User: How can a nanobody grip a surface crowded with carboxylates, which are costly to pull out of water, around a few exposed hydrophobic side chains? The target is the archaeal cell division protein SepF.

Target sequence: MAHSPLYVKALPLQELDDVEIIKTEIRTGNILIVRITPLARKSVDETKLAITELTDHVKSIGGDIARLGEERIVITPPGVKIWRRETASPESAIPAVPLQKETLPGTS

Starting nanobody: QLQLVESGGGLVQAGGSLRLSCTASGSTGSMGWFRQGPGKEREFVAYIFPSSGKTYYADSVKGRFTISRDNAKNTLYLQMNSLKSEDTAVYYCAARENIYVRTRVWGKGTRVTVSS

The two are predicted to dock like this:
């Protein structure tokens, strides 16, 4: 049955049509980390279109997709969910304010 | 070896229309249209996502140009309406050899001249 390793693969999004390569990689059942910076530096509009295409495809097959910082997105196959911290706590309802580097270590 | 043959270029008056075709010699990955005007660098014109069929256009051609693909014929089309003199260029078809390879193959181009 299942006996091959699960890979986490890193891929660049350099041009809009790289989306088609990434869609094919999604179907291999691995987790993908896609660096969007190369395309984003050239065209914000093309990057938005690429992310929309990937999001639509991932959702159509039952996978998951999320931003991973400013430069990357993570894509998972069906059966693997991206954990998202709940923001409904009373503390997270308070608007975030910029803090100096003196944030208390025990506050998480 | 993948080969691309563009056709449909010619001389047309401003406001007119032309339809370009690009036939691939075999199966391809992604395909798109580019153009190079006199004294200018080659620029992106239009792209169609093969899997979704969604299209993307350069701002300068939005609303006037329509890209489409006939997968059964391995043929990419560009319908150009409301042509302007600034659309004068050599139009190139480009395709990846397959979806796993970034290498693009380019056609030799088809010339479009828009006269006033």
């Amino acid at each position: 049955m299942a006996h091959s390793p699960l890979y986490v693969k890193a891929l660049p999004l350099q041009e809009l049509d790289d989306v088609e390569i990434i869609k094919t990689e999604i179907r291999t059942g691995n987790i993908l980390i896609v660096r969007i910076t190369p395309l984003a530096r050239k065209s914000v509009d093309e990057t938005k279109l690429a992310i929309t295409e990937l999001t639509d495809h991932v959702k159509s097959i039952g996978g998951d997709i999320a931003r991973l910082g400013e430069e990357r997105i993570v894509i998972t196959p069906p059966g693997v969910k991206i954990w998202r911290r709940e923001t409904a706590s009373p503390e997270s309802a308070i608007p975030a304010v910029p803090l100096q580097k003196e944030t208390l270590p025990g506050t998480s | 070896q993948l080969q691309l043959v563009e056709s449909g270029g010619g001389l047309v008056q401003a406001g007119g229309s032309l339809r370009l075709s690009c036939t691939a010699s075999g199966s391809t990955g992604s395909m798109g249209w580019f153009r190079q005007g006199p004294g200018k660098e080659r620029e992106f014109v239009a792209y169609i996502f093969p899997s979704s069929g969604k299209t993307y256009y350069a701002d300068s051609v939005k609303g006037r140009f329509t890209i489409s693909r006939d997968n059964a014929k391995n043929t990419l089309y560009l319908q150009m309406n409301s042509l302007k003199s600034e659309d004068t260029a050599v139009y190139y078809c480009a395709a990846r050899e397959n979806i796993y390879v970034r290498t693009r193959v380019w056609g030799k181009g088809t010339r479009v001249t828009v006269s006033s």

Advisor: Each design can be compared with the parent sequence, meaning the best one so far, which changes only when predicted binding improves. All structures and binding effects here are computed, and none has been checked by experiment.

User: What does R96E do in the binder?

Advisor: Predicted binding is weaker. Binder R96 forms salt bridges with target D17 and D18, whereas the glutamate design has no reliable placement. An acid facing these aspartates probably turns attraction into repulsion.

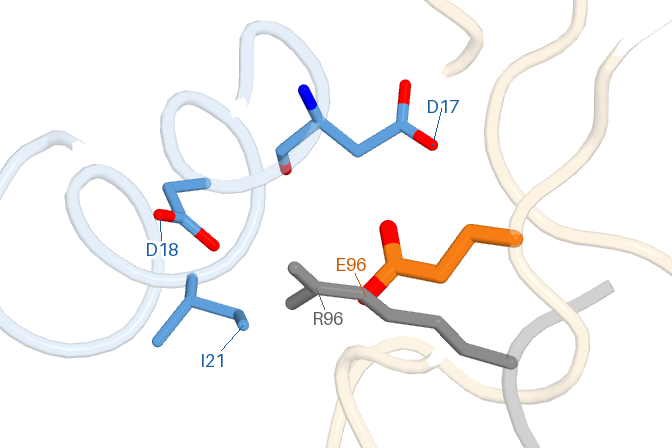
R96E near target D17, D18 and I21, with the old side chain gray, the new one orange and target residues blue. Throughout, dashed lines are the polar contacts of just the one model drawn; the text follows the consensus of the predictions, so the two can differ.

User: What about P50W?

Advisor: Predicted binding is about the same. Proline rests against target E20, while tryptophan hydrogen bonds to it through the backbone. Binder S30 and F49 also gain contact with target E20 but leave target D17 and L49, respectively, so the changes may offset each other.

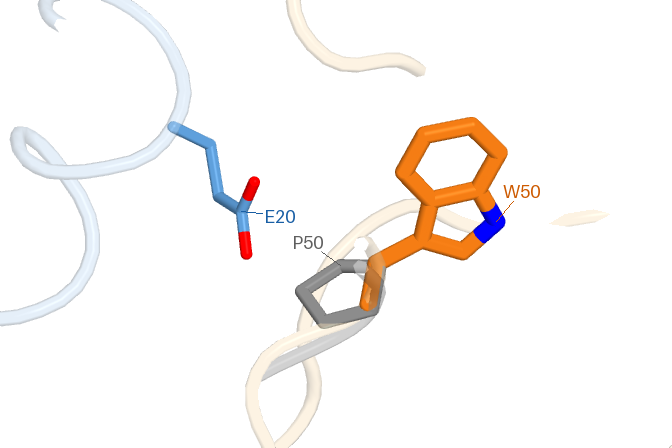
P50W beside target E20.

User: And Y56H?

Advisor: It makes little difference to predicted binding. Tyrosine lies against target L16, E46 and L49, and the smaller histidine keeps only L49, suggesting that the other contacts add little in this parent sequence.

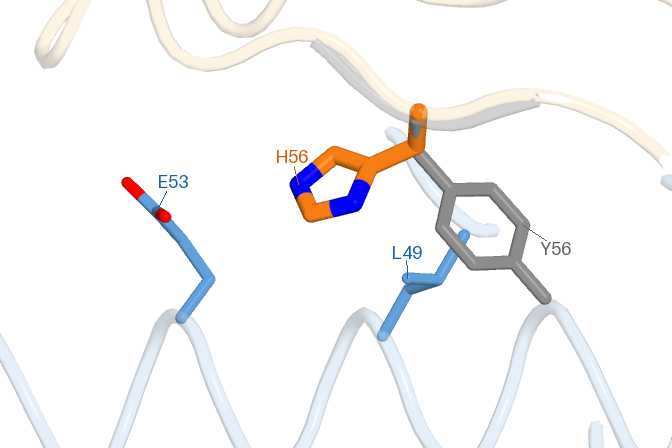
Y56H near target L49 and E53, with the old binder overlaid on the new pose.

User: How do F49W, P50I and Y100G fare together?

Advisor: Predicted binding holds roughly steady. Binder W49 trades target L49 for E20, and binder I50 touches E20 as proline does. Binder G100 gives up the tyrosine's contact with target T24 and only grazes target I21. Their separate effects are unknown.

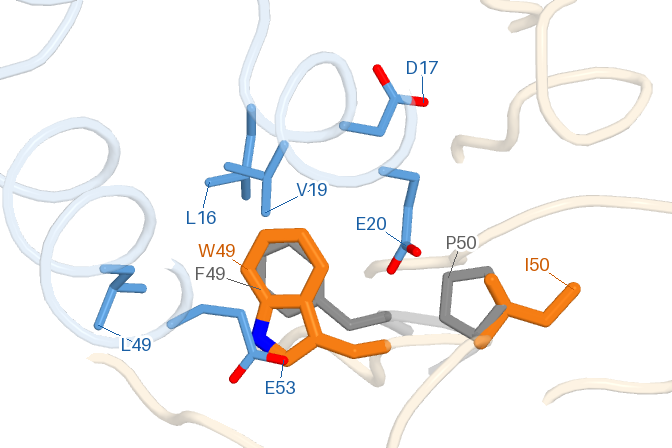
F49W and P50I among target L16, V19, E20, L49 and E53.

User: What happens with Y56F, R96Y and R104Y?

Advisor: The design is predicted to bind more weakly, and its position is uncertain. In the parent sequence, Y56 touches target L16, E46 and L49, while the arginines pair with target E15, D17 and D18. Lost positive charge is a plausible cause, though no substitution is isolated.

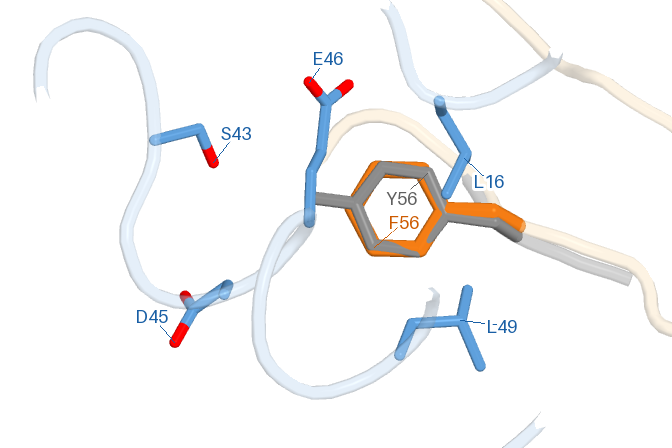
Y56F overlaid on the earlier pose, near target L16, E46 and L49.

User: And S30D?

Advisor: Predicted binding weakens. Binder S30 sits against target D17, and with aspartate no dependable complex emerges. The new carboxylate would lie near target D17 and E20, which probably repel it.

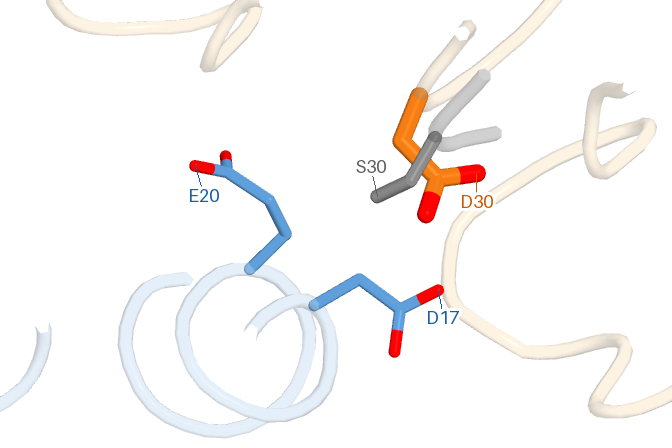
S30D near target D17 and E20.

User: What does N98P change?

Advisor: Predicted binding is essentially unchanged. Neither residue touches the target consistently. Binder V101 gains contact with target I21, while hydrogen bonds disappear from binder S51 to target E20 and K23, and from binder R102 to target Q14.

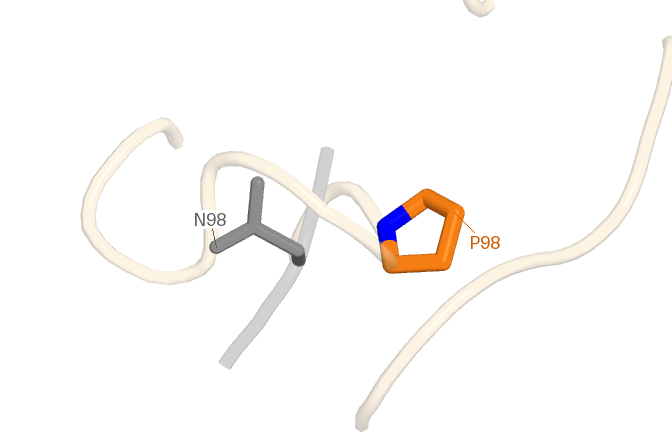
N98P, with no target residue close enough to draw.

User: How about K54N?

Advisor: Predicted binding is stronger, so K54N enters the parent sequence. Lysine leans on target E53 and forms a salt bridge with target D56; asparagine instead hydrogen bonds to E53, and binder F49 loses contact with target L49. A short amide may suit this spot better than a flexible charged chain, even on an acidic surface.

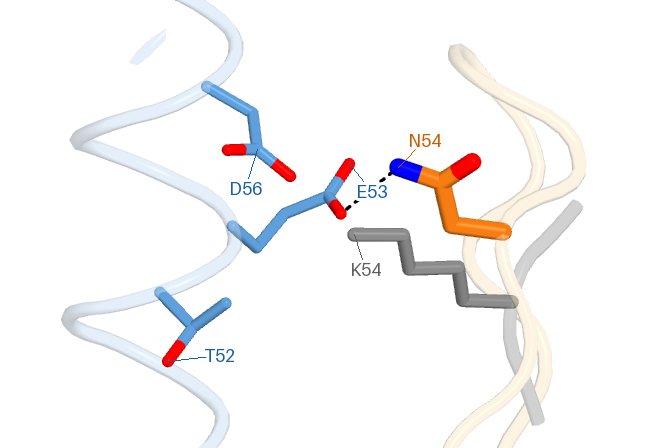
K54N near target T52, E53 and D56.

User: And N54I at that position?

Advisor: Predicted binding becomes much weaker, with no trustworthy bound arrangement. Isoleucine's side chain cannot replace the hydrogen bond to target E53, and it would probably shield nearby carboxylates from water without offering them a partner.

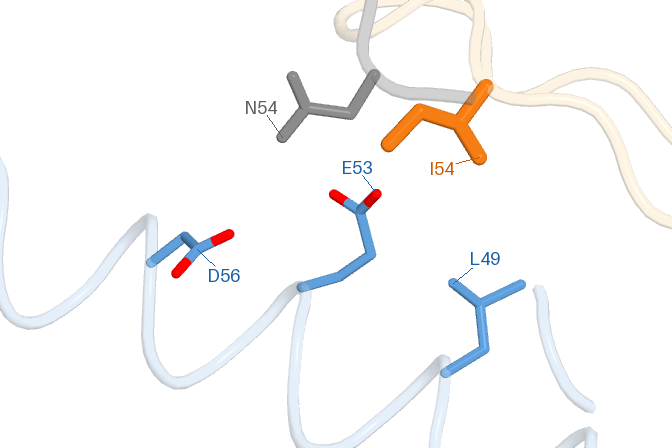
N54I near target L49, E53 and D56.

User: What of Y47I, S52T and R104G?

Advisor: Together they weaken predicted binding and leave the placement unresolved. In the parent sequence, Y47 touches target L16 and hydrogen bonds to target D17, S52 bonds to target E53, and R104 pairs with target E15 and D17. Disturbing any of these could be responsible.

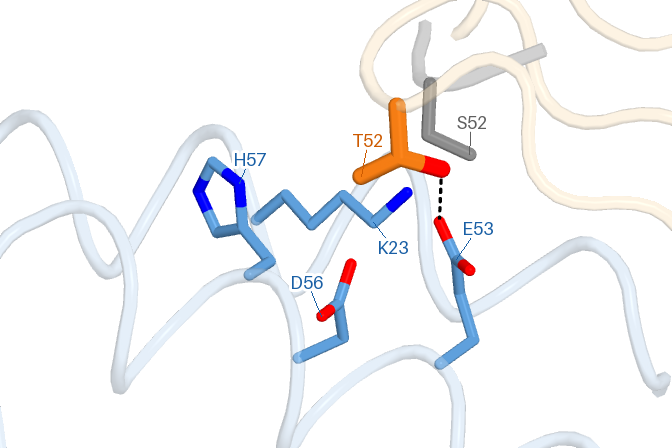
S52T near target K23, E53, D56 and H57.

User: What about P50S, N98E and T103N?

Advisor: Predicted binding is much stronger, and all three join the parent sequence. Where proline only touches target E20, serine offers a backbone hydrogen bond, and binder S30 also bonds to E20. Binder F49 and N54 gain packing against target L49 and E53, respectively, while binder Y47 loses its packing against target D17.

Binder positions 98 and 103 make no lasting target contact before or after. Since P50W makes the same bonds to E20 without benefit, those bonds alone do not explain the gain, and no single substitution can take the credit.

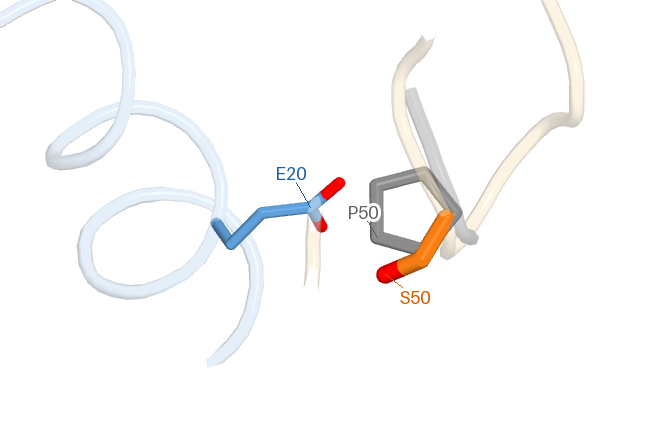
P50S beside target E20.

User: What does Y56F do by itself?

Advisor: It makes predicted binding much weaker. Both rings lie against target L49, T52 and E53, but only tyrosine hydrogen bonds to E53. Binder F49 also leaves target L49, and binder S51 loses its backbone bond to target E20. The hydroxyl appears important now; its bond is absent in the starting design, which may explain why Y56H is tolerated there.

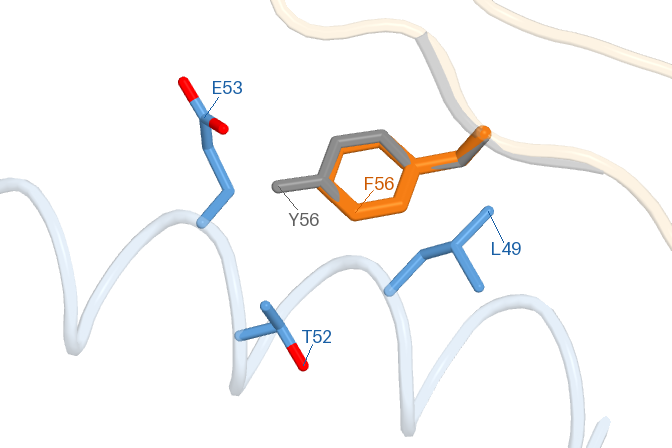
Y56F near target L49, T52 and E53, with the old binder overlaid on the new pose.

User: And Y47T, S51F and R104T?

Advisor: Predicted binding is far weaker, and the nanobody finds no convincing position. The design removes the ring at target L16, the serine hydroxyl bonding to target E20 and K23, and the charge paired with target E15 and D17. These losses cannot be weighed separately.

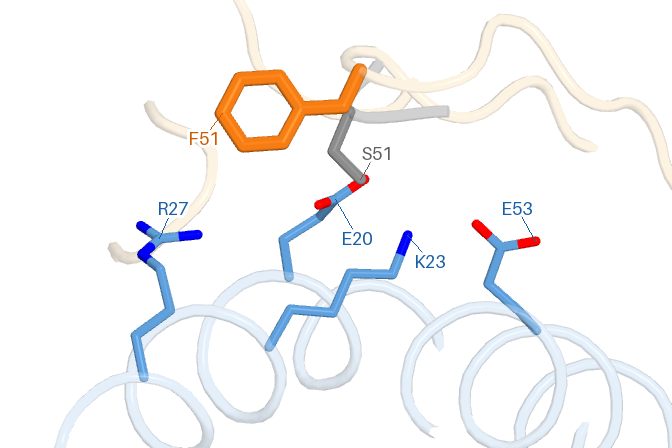
S51F overlaid on the earlier pose, near target E20, K23, R27 and E53.

User: How does E97G fare?

Advisor: It strengthens predicted binding and is carried into the parent sequence. Neither residue holds a target contact, but neighboring binder R96 gains a salt bridge with target E15. Removing an acid may free that arginine, or glycine may let the loop adjust.

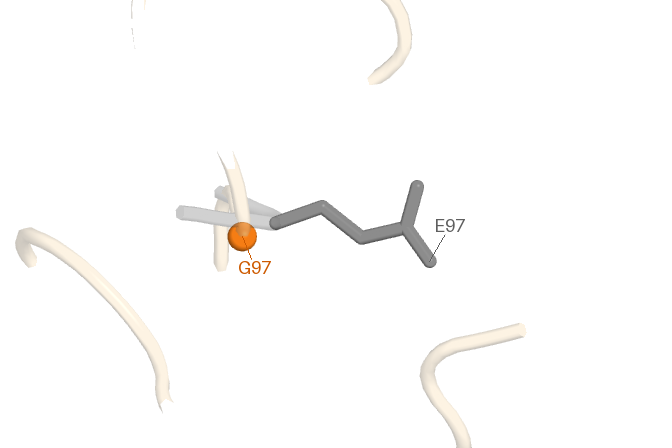
E97G, with no target residue near enough to show.

User: What happens with S51E?

Advisor: Binding is predicted to be weaker. Serine hydrogen bonds to target E20 and K23. Glutamate forms salt bridges with target K23 and R27, but brings its charge close to E20, and binder S50 and Y47 lose backbone-mediated bonds to target E20 and D17. Those costs seem to outweigh the new pairings.

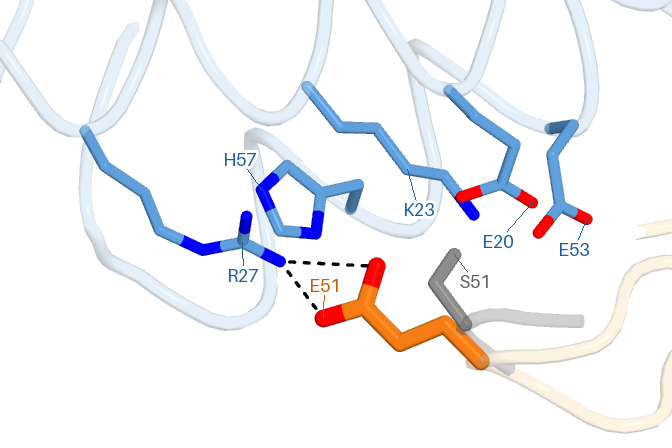
S51E near target E20, K23 and R27.

User: And S52H?

Advisor: Much weaker binding is predicted. Serine's hydrogen bond to target E53 gives way to glancing contacts with target K23, E53 and H57. Farther away, binder R96 loses its salt bridge to target E15, and binder Y47 its bond to the backbone of target D17, suggesting that the bulky ring shifts the interface.

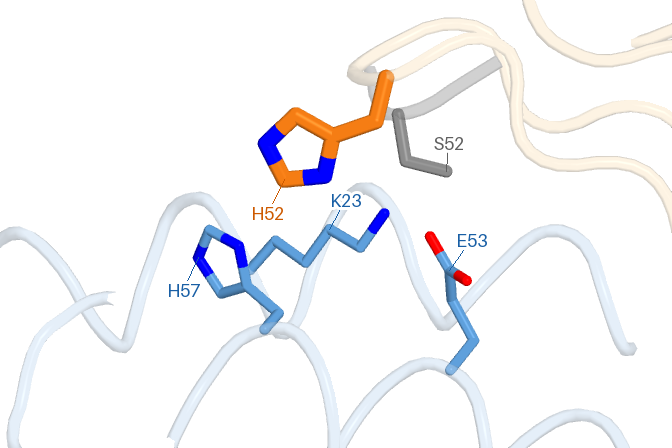
S52H near target K23, E53 and H57.

User: What does R96Y do alone?

Advisor: Predicted binding is far weaker. Tyrosine lies along target E15, L16 and D17, hydrogen bonding to E15 and the L16 backbone. That apparently cannot replace arginine's salt bridges to target E15, D17 and D18. Together with R96E, this points to a need for positive charge.

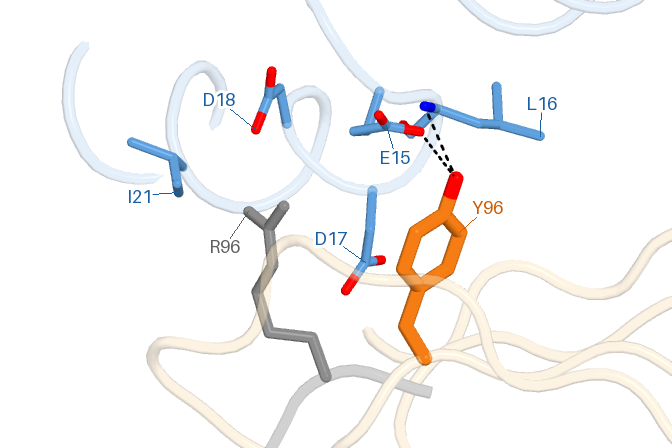
R96Y near target E15, L16, D17 and D18.

User: How about Y47L?

Advisor: Predicted binding weakens sharply, with no well-defined complex. Binder Y47 covers target L16 and D17 and hydrogen bonds to both the side chain and backbone of D17. Leucine is hydrophobic but lacks the ring and hydroxyl, either of which may matter.

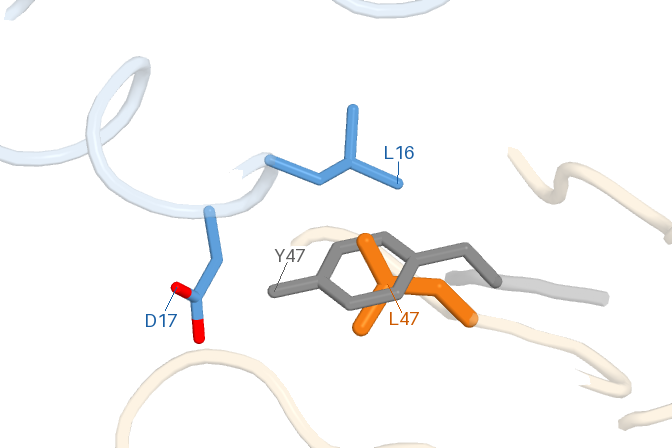
Y47L beside target L16 and D17.

User: And I99D?

Advisor: Predicted binding stays about level, so the parent sequence stands. Isoleucine only brushes target T24, and aspartate has no persistent partner. Binder F49 gains contact with target E20, while binder R96 loses its bridge to target E15. This position seems peripheral enough to tolerate an acid.

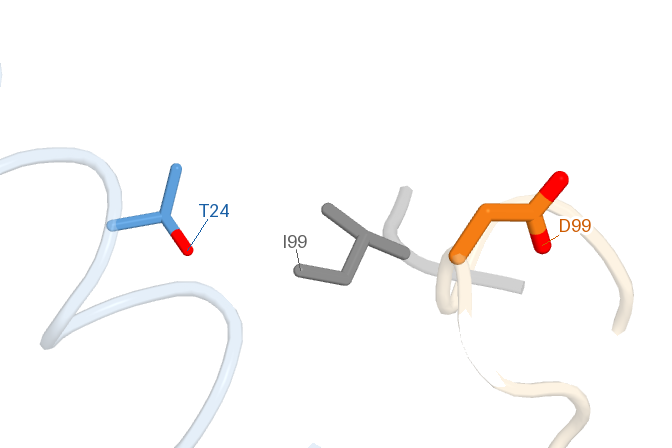
I99D near target T24.

User: Which design is best overall?

Advisor: The one carrying P50S, K54N, E97G, N98E and T103N. Its predicted binding is much stronger than the starting nanobody's, and its interface is modeled with confidence.

Final sequence: QLQLVESGGGLVQAGGSLRLSCTASGSTGSMGWFRQGPGKEREFVAYIFSSSGNTYYADSVKGRFTISRDNAKNTLYLQMNSLKSEDTAVYYCAARGEIYVRNRVWGKGTRVTVSS

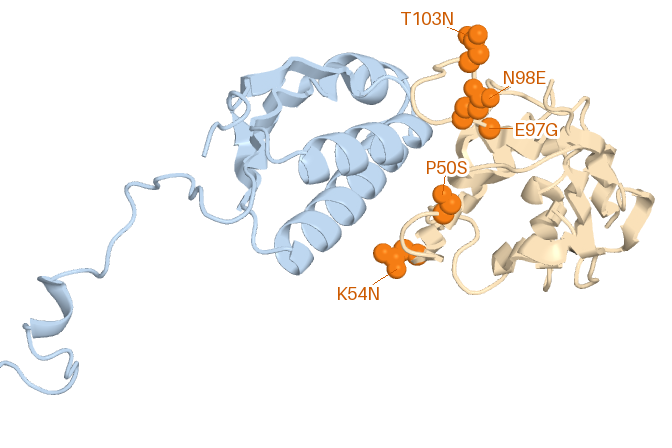
The final complex, with the target pale blue, the binder pale orange and side chains that differ from the start as orange spheres.

User: What does this target want from a binder?

Advisor: The predictions favor arginines facing target E15, D17 and D18. Binder R96 has the clearest support; R102 and R104 also form salt bridges but are never substituted alone. Tyrosines at binder positions 47 and 56 are favored too, apparently because they combine packing on target L16 and L49 with hydrogen bonds to target D17 and E53. Binder F44 and F49 add hydrophobic contact nearby.

Around target E20, K23 and E53, the preference is for small, neutral hydrogen bonders: binder S30, S51, S52 and N54, with S50 bonding through its backbone. Glycine is favored over glutamate at binder position 97.

The predictions argue against acids at binder positions 30, 51 and 96, bulk at 52, a hydrophobic side chain at 54, and removing the charge at 96 or the hydrogen bonding of either tyrosine. Extra contacts alone are a poor guide, because a new salt bridge or a larger ring can accompany weaker predicted binding.